Mutating an antibody Fv against a bacterial FeoC domain protein

The target is a bacterial transcriptional regulator HTH-type FeoC domain-containing protein.

Target sequence: MLIAILSLFKERKTISLSDLSIHFKTDANAMQSMLNKLIDKDLIEHINFNCEGCSSGCKGCSFVNDKDIYKLKQHPV

Starting Fv, with VH and VL each numbered sequentially: VH: QVQLQQSDAELVKPGASVKISCKASGYTFTSYSMHWVKQKPEQGLEWIGYIYPYNGNTKYNEKFKGKATLTADKSSSTAYMQLNSLTSEDSAVYFCKMGSSLYWGQGTTLTVSS VL: DIVMTQSQKFMSTSLGNRVSVTCKASQNIDLEYAWFQQKPGQSPKTLIYSFGTRHSGVPDRFTGSGSGTDFTLTINNVQSEDLAEYFCQQDYSVPYTFGGGTKLEIK

Predicted structure:
């Protein structure tokens, strides 16, 4: 499962918890546990998203009500 | 700069309880699990468990269920481990560790002596 | 529980040599492992973590490798400051477990 999740992050770079739960057909708690494992391995990071940072405004943001957004970490140098 | 500052060494009597703290700085405290590890002199390391401060979820090594209780205070970025019903077998150095393998605290020496 | 076995408790070498510290897992752990260095009186320091990634500030003479159940920490060009104990860990499944340690002595 972790390898499959990482492969999706390599494609999309930024993914919400809800999108991951839908994609892998896994409940939010189980998905959160797997994402925490990837964070603990320094492979992804949790980011806070808010509508103030969205250039399209809140109505144009697919993440408007989802505070649990994750992105692939860049490799050093 | 990630830093994990643990509370001072403790000298306690058998049957007592102790609460060891681990104050985190230099990263987003709620983003990573905080792990606890026991090391006895001239012996290996034992993983005690973790707490995920984001939601308070815990996992314990079965060996330490009932012995250790893990908590976290998001407002102070501090993780805690309480050890109950202490015996001489609990005398060890205890480490907090950010994530499964990222950064270690300096350790807290616990001595249980009658 | 996954048993991590470091079969050599002690190793001795000379400055500039290459040493290999080995660790064997009791089952396949993919690439979910770590290596730690612990000097006397100090806390452990992470050298290598999952997928063979060298931790920040660790000299490139330290490398991690592994296949299936067999994992190796290689130290090239051993320096005097490498006098320490080295531990492997699996973080594949709870409870996470450590190897028994390998003490490196430098002649």
């Amino acid at each position: 499962m972790l390898i499959a999740i990482l492969s999706l992050f390599k494609e999309r770079k930024t993914i919400s918890l809800s999108d991951l739960s839908i994609h892998f057909k896994t409940d939010a708690n189980a998905m959160q546990s797997m994402l925490n494992k990837l964070i603990d391995k320094d492979l992804i990071e949790h980011i806070n998203f808010n509508c103030e940072g969205c250039s399209s405004g809140c109505k144009g943001c697919s993440f408007v009500n989802d505070k649990d957004i994750y992105k692939l970490k860049q490799h050093p140098v | 700069q990630v830093q994990l500052q643990q509370s001072d060494a403790e000298l306690v009597k058998p049957g007592a309880s102790v609460k060891i703290s681990c104050k985190a700085s230099g990263y987003t405290f709620t983003s990573y699990s905080m792990h606890w590890v026991k090391q006895k002199p001239e012996q290996g390391l034992e993983w005690i468990g973790y707490i995920y401060p984001y939601n308070g979820n815990t996992k314990y090594n079965e060996k330490f269920k009932g012995k250790a209780t893990l908590t976290a205070d998001k407002s102070s970025s501090t993780a805690y481990m309480q050890l109950n019903s202490l015996t001489s077998e609990d005398s060890a150095v205890y480490f907090c560790k950010m994530g499964s393998s990222l950064y270690w605290g300096q350790g807290t020496t616990l001595t249980v002596s009658s | 529980d996954i048993v991590m076995t470091q079969s050599q408790k002690f190793m001795s070498t000379s400055l500039g040599n290459r040493v290999s510290v080995t660790c064997k897992a009791s089952q396949n752990i993919d690439l979910e492992y770590a290596w730690f260095q612990q000097k006397p009186g100090q806390s452990p320091k992470t050298l290598i973590y999952s997928f063979g990634t060298r931790h920040s500030g660790v000299p490139d003479r330290f490398t991690g490798s592994g296949s299936g159940t067999d994992f190796t920490l290689t130290i090239n060009n051993v320096q005097s400051e490498d006098l320490a104990e080295y531990f492997c860990q699996q973080d594949y499944s709870v409870p996470y477990t450590f190897g028994g340690g390998t003490k490196l002595e430098i002649k």

All structures and binding changes here are computed by a structure prediction model, not measured.

The first variant pairs VH Y32N with VL E32L. The tyrosine rests against target I39, and the glutamate forms salt bridges with target K37 and K41. Modelling suggests poorer binding, so the starting Fv remains the parent, the design that receives the next mutations. The variant cannot be placed reliably on the target. Losing an aromatic surface or the charge that complements two lysines could each be responsible.

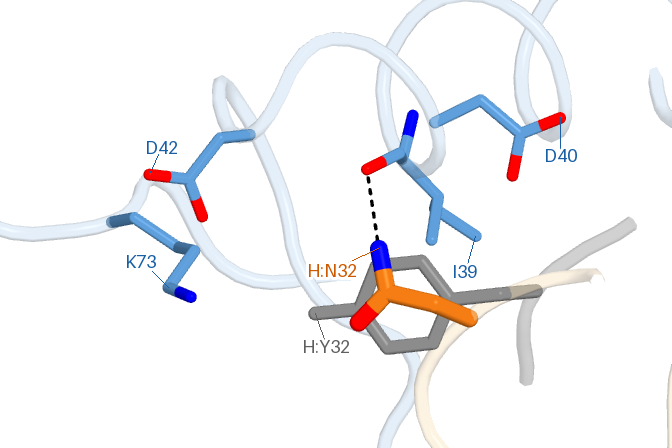
VH Y32N near target I39, D40, D42 and K73, with the old side chain gray, the new one orange and target residues blue. The close-ups each come from a single predicted structure, whose polar contacts are dashed; the description keeps to bonds found in a majority of the models.

VH M98L changes a CDR-H3 residue with no stable target contact. Introducing it raises predicted affinity, and this variant becomes the parent. The leucine also stays clear of the target, although VL S50 gains a hydrogen bond to the backbone of target K41. The effect is probably indirect, perhaps through the shape of the loop.

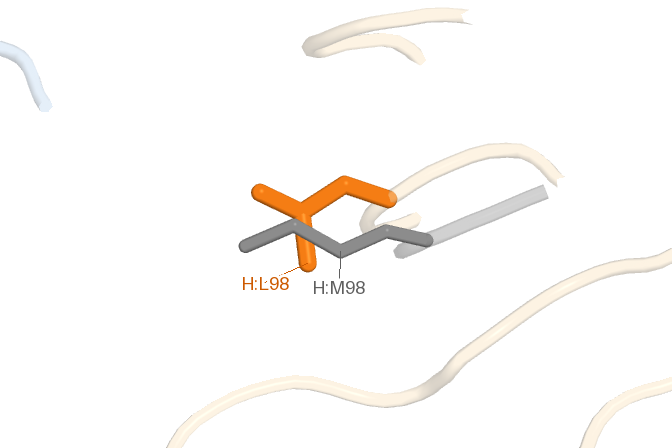
VH M98L, with no target residue close enough to draw.

Next come VH Y52W, VL G52Q and VL T53I, all in the CDR2 loops. The tyrosine lies against target N36, while neither VL residue makes a lasting contact. The computed outcome is an improvement, and all three are kept. The tryptophan spans target N36, I39 and D40, VL I53 grazes target L43, and VL Q52 remains out of contact. A broader ring covering more of the target helix is a plausible reason, but the mutations are not tested separately.

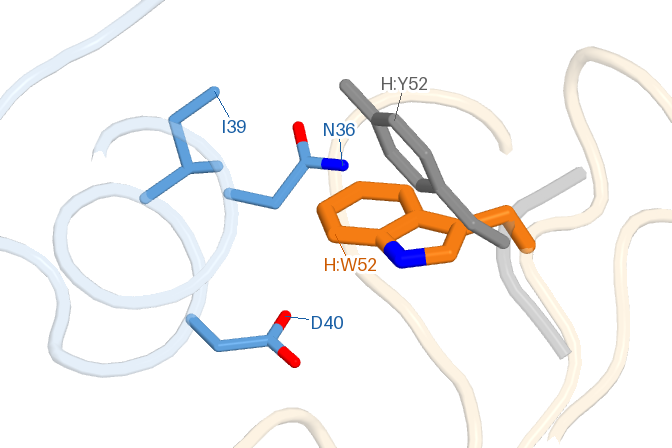
VH Y52W with target N36, I39 and D40.

VH L102R and VL F51I replace a leucine that leans on target D42 and a phenylalanine that covers target I3, L6 and L43. The prediction is a large loss of affinity, and the parent stays. The arginine forms a salt bridge with target D42 but sits near the positive target K73, and the isoleucine only skims target I3 and L43. VH V2 and Y103 also lose hold of target V77. Repulsion and these lost contacts may outweigh the new salt bridge.

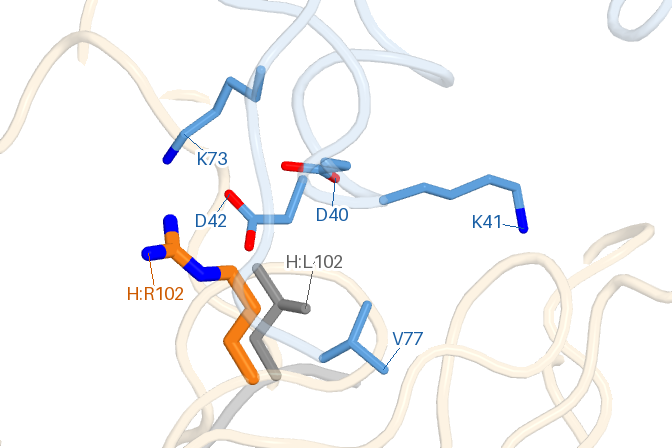
VH L102R with target D40, K41, D42, K73 and V77.

The next variant combines VH Y32V, S100N and Y103F. In the current parent, VH Y32 contacts target I39, D42 and V77 and hydrogen bonds to target D42 and K73. VH S100 bonds backbone to backbone with target D40, and VH Y103 bonds to the backbone of target V77. The variant is predicted to bind much more weakly and is dropped. The asparagine keeps the backbone bond, but the valine merely brushes target D40 and the phenylalanine loses contact. Removing both tyrosine hydroxyls likely loosens the grip on the target's loops.

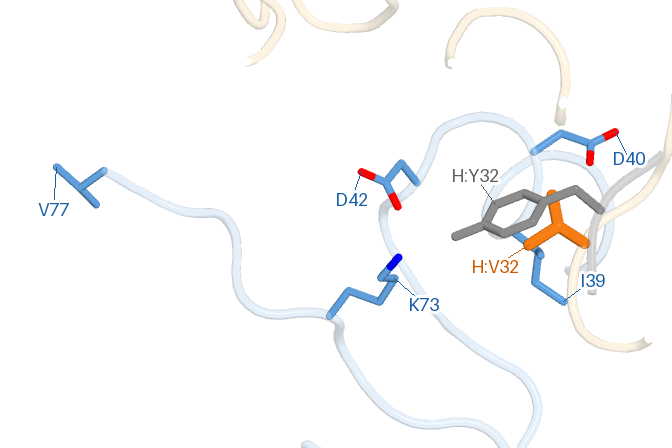
VH Y32V with target I39, D40, D42, K73 and V77.

VL Y49N, S50R and F51V alter three neighbors. Framework residue Y49 and CDR-L2 residue S50 both touch target K41, the serine with a hydrogen bond, and F51 covers target I3, L6 and L43. Modelling suggests far poorer binding, so the parent is retained. The asparagine loses contact, the other two make only glancing contacts, and the Fv shifts on the target. A long, positive arginine is probably a poor neighbor for the lysine.

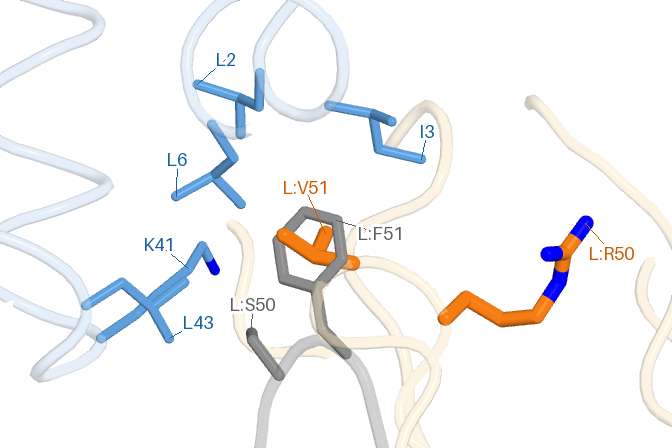
VL F51V and S50R with target L2, I3, L6, K41 and L43.

VH Y32F, VH L102T and VL S50D remove the hydroxyl that bonds to target D42 and K73, shorten the leucine against target D42, and acidify the serine that bonds to target K41. Introducing them sharply lowers predicted affinity, and they are discarded. No dependable binding pose emerges, so the cause is unclear. Although aspartate can pair with lysine, it may crowd the acidic VL E32 and D91 already there.

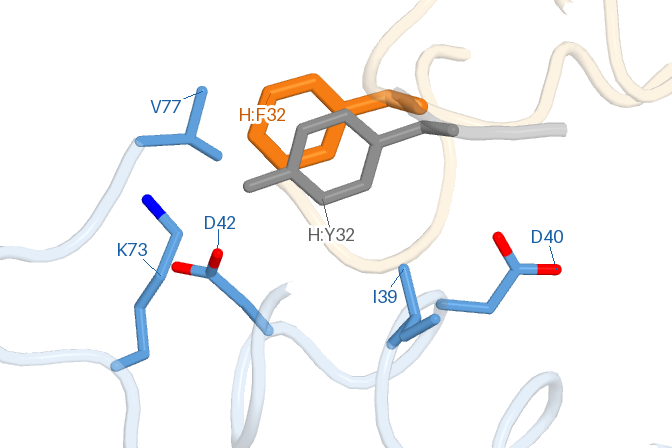
VH Y32F, laid onto the parent's pose, with target I39, D40, D42, K73 and V77.

VH S33Y and S100H enlarge two serines that hydrogen bond to target D40. The computed outcome is a steep decline, leaving the parent in place. The tyrosine still bonds to target D40, but the histidine engages target K41 and D42 instead. The Fv moves, and VH Y32 leaves target I39. The space around the aspartate appears too tight for this pair of rings.

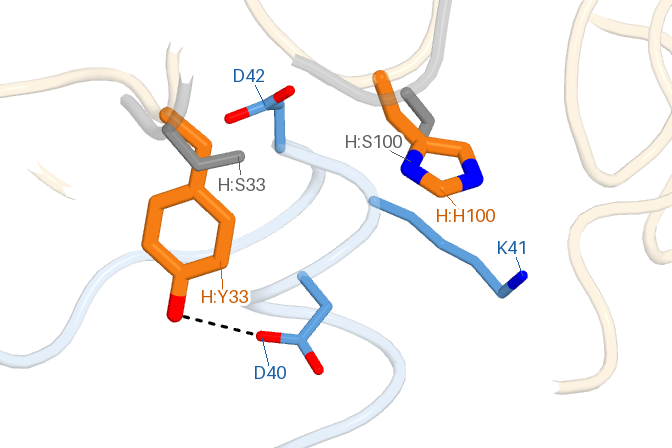
VH S100H and S33Y with target D40, K41 and D42, the parent laid onto the new pose.

In CDR-L3, VL D91S and Y92F change residues whose backbones bond to target K41 and K37, respectively. The aspartate also forms a salt bridge with target K41. A large loss of affinity is predicted, and neither is kept. Both backbone bonds survive, but the salt bridge becomes an ordinary hydrogen bond. The missing charge is the likelier cause, though VL Y92F may contribute.

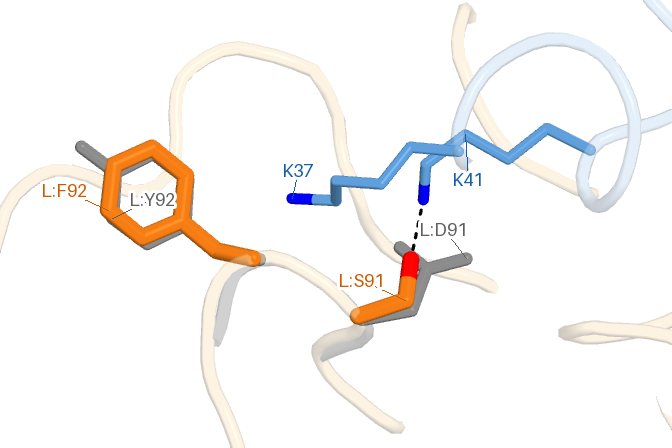
VL D91S and Y92F with target K37 and K41, the parent laid onto the new pose.

VL F51G, on its own, removes the ring that covers target I3, L6 and L43. The variant and the parent are predicted to bind about equally, and the parent stays. The glycine makes no stable contact, and VL S50 lets go of target K41 too. These contacts therefore seem dispensable here, which suggests that the earlier losses involving VL F51 owe more to the accompanying mutations.

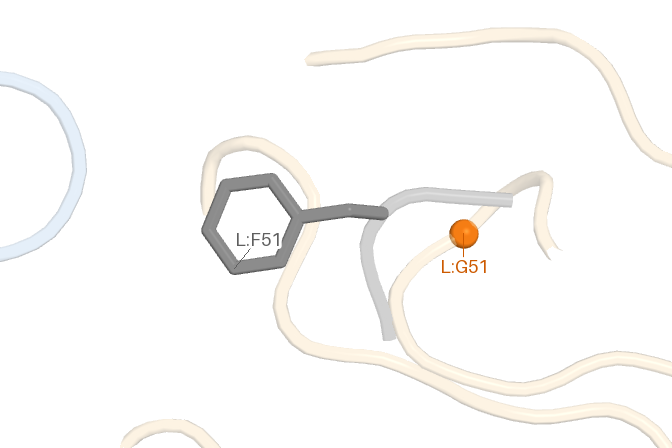
VL F51G, the parent laid onto the new pose, with no target residue close enough to draw.

VH Y32N returns, now with VH S100Y. The original tyrosine reaches target I39, D42, K73 and V77, and the serine sits against target D40. Modelling suggests much poorer binding, and the pair is rejected. The asparagine bonds only to target D40, while the new tyrosine keeps the backbone bond and spreads over target K37, D40 and K41. Other VH contacts with target I39 and V77 disappear, so the added surface apparently cannot replace what is lost.

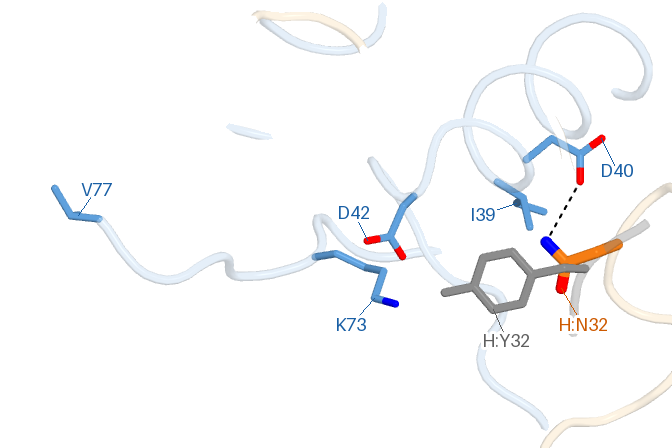
VH Y32N with target I39, D40, D42, K73 and V77.

VH G99Q adds a side chain where CDR-H3 just grazes target D40. Introducing it greatly lowers predicted affinity, so the glycine stays. The glutamine touches target D40 and hydrogen bonds to target D42 and the backbone of target I39. However, VH Y32 loses its own bond to target D42, and VH V2 and Y27 release target V77. The new side chain seems to make its contacts by displacing more useful ones.

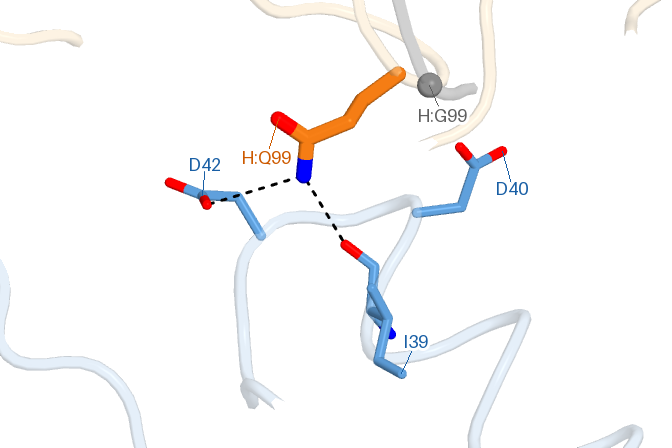
VH G99Q with target I39, D40 and D42.

VH S33A and VL L31F change a serine that bonds to target D40 through both backbone and side chain, and a CDR-L1 leucine with no lasting contact. The computed outcome is an improvement, and this variant becomes the parent. The alanine keeps the backbone bond, VH S100 gains hydrogen bonds to target D40, and the phenylalanine reaches target I3. Either the closer fit around the aspartate or the new hydrophobic contact could explain the gain.

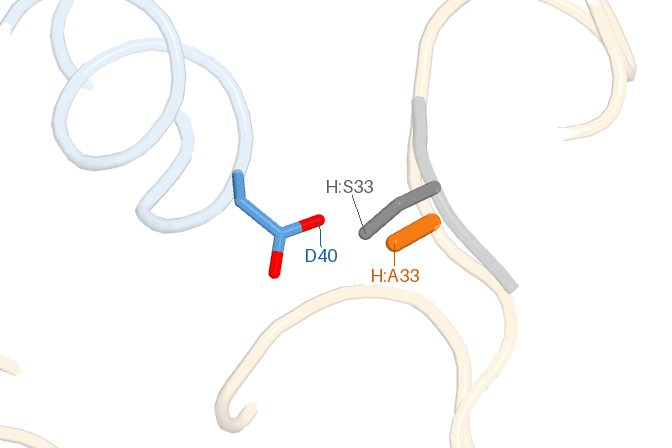
VH S33A with target D40.

VH S100R, VL E32N and VL Y92R replace the serine bonded to target D40, the glutamate paired with target K37 and K41, and the tyrosine whose backbone bonds to target K37. The prediction is a large loss of affinity, and the parent is unchanged. The model finds no reliable placement. Removing an acid and adding two arginines near two lysines probably turns attraction into repulsion.

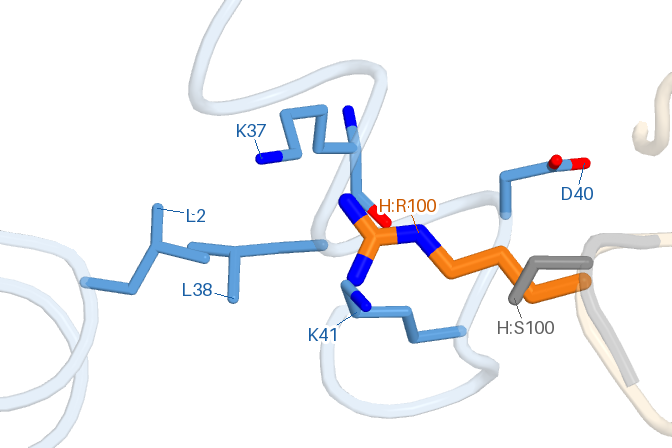
VH S100R, laid onto the parent's pose, with target L2, K37, L38, D40 and K41.

VH S31K joins VL D91L and Y92F. The serine lightly touches target I39, the aspartate pairs with target K41, and the tyrosine's backbone bonds to target K37. This variant is predicted to bind far more weakly than the parent and is set aside. Its position on the target is uncertain. Leucine cannot form the salt bridge, and the added lysine may be repelled by target K73.

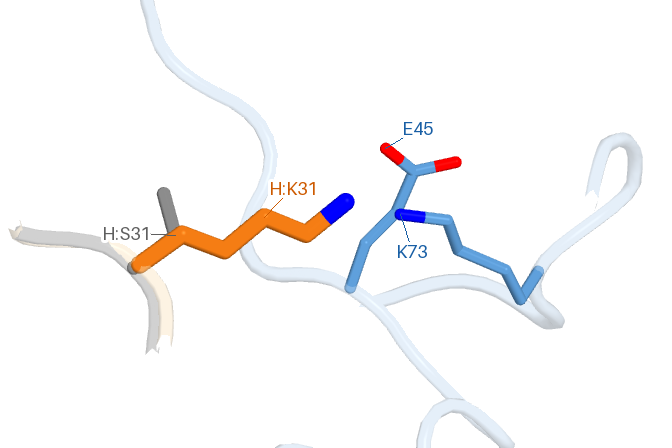
VH S31K, laid onto the parent's pose, with target E45 and K73.

The best design carries VH S33A, Y52W and M98L with VL L31F, G52Q and T53I. It is predicted to bind far better than the starting Fv, with moderate confidence in the modelled interface.

Final sequence: VH: QVQLQQSDAELVKPGASVKISCKASGYTFTSYAMHWVKQKPEQGLEWIGYIWPYNGNTKYNEKFKGKATLTADKSSSTAYMQLNSLTSEDSAVYFCKLGSSLYWGQGTTLTVSS VL: DIVMTQSQKFMSTSLGNRVSVTCKASQNIDFEYAWFQQKPGQSPKTLIYSFQIRHSGVPDRFTGSGSGTDFTLTINNVQSEDLAEYFCQQDYSVPYTFGGGTKLEIK

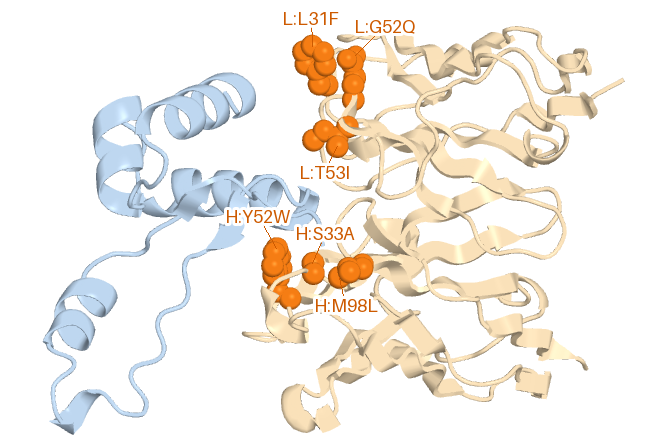
The final complex, with the target pale blue, the Fv pale orange and the mutated side chains as orange spheres.

For this target, the predictions favor a binder centered on the helix that carries target N36, K37, I39, D40 and K41. The two lysines are best met by acids, VL E32 and D91. Target D40 suits small residues, with alanine at VH 33, glycine at VH 99 and serine at VH 100, alongside a hydrogen bond from VH H35. Tyrosines at VH 32 and 103 offer rings and hydroxyls to the loops bearing target D42, K73 and V77. Large aromatics fit at VH 52, over the helix, and at VL 31, against target I3, while the ring at VL 51 appears optional. Leucine is favored at VH 98, away from the target.

The predictions argue against positive charge near target K37, K41 or K73, removal of the VL acids, replacement of VH Y32, and bulk beside target D40. Most of these lessons come from combined mutations, so only the effects of VH M98L, VH G99Q and VL F51G can be assigned to a single change.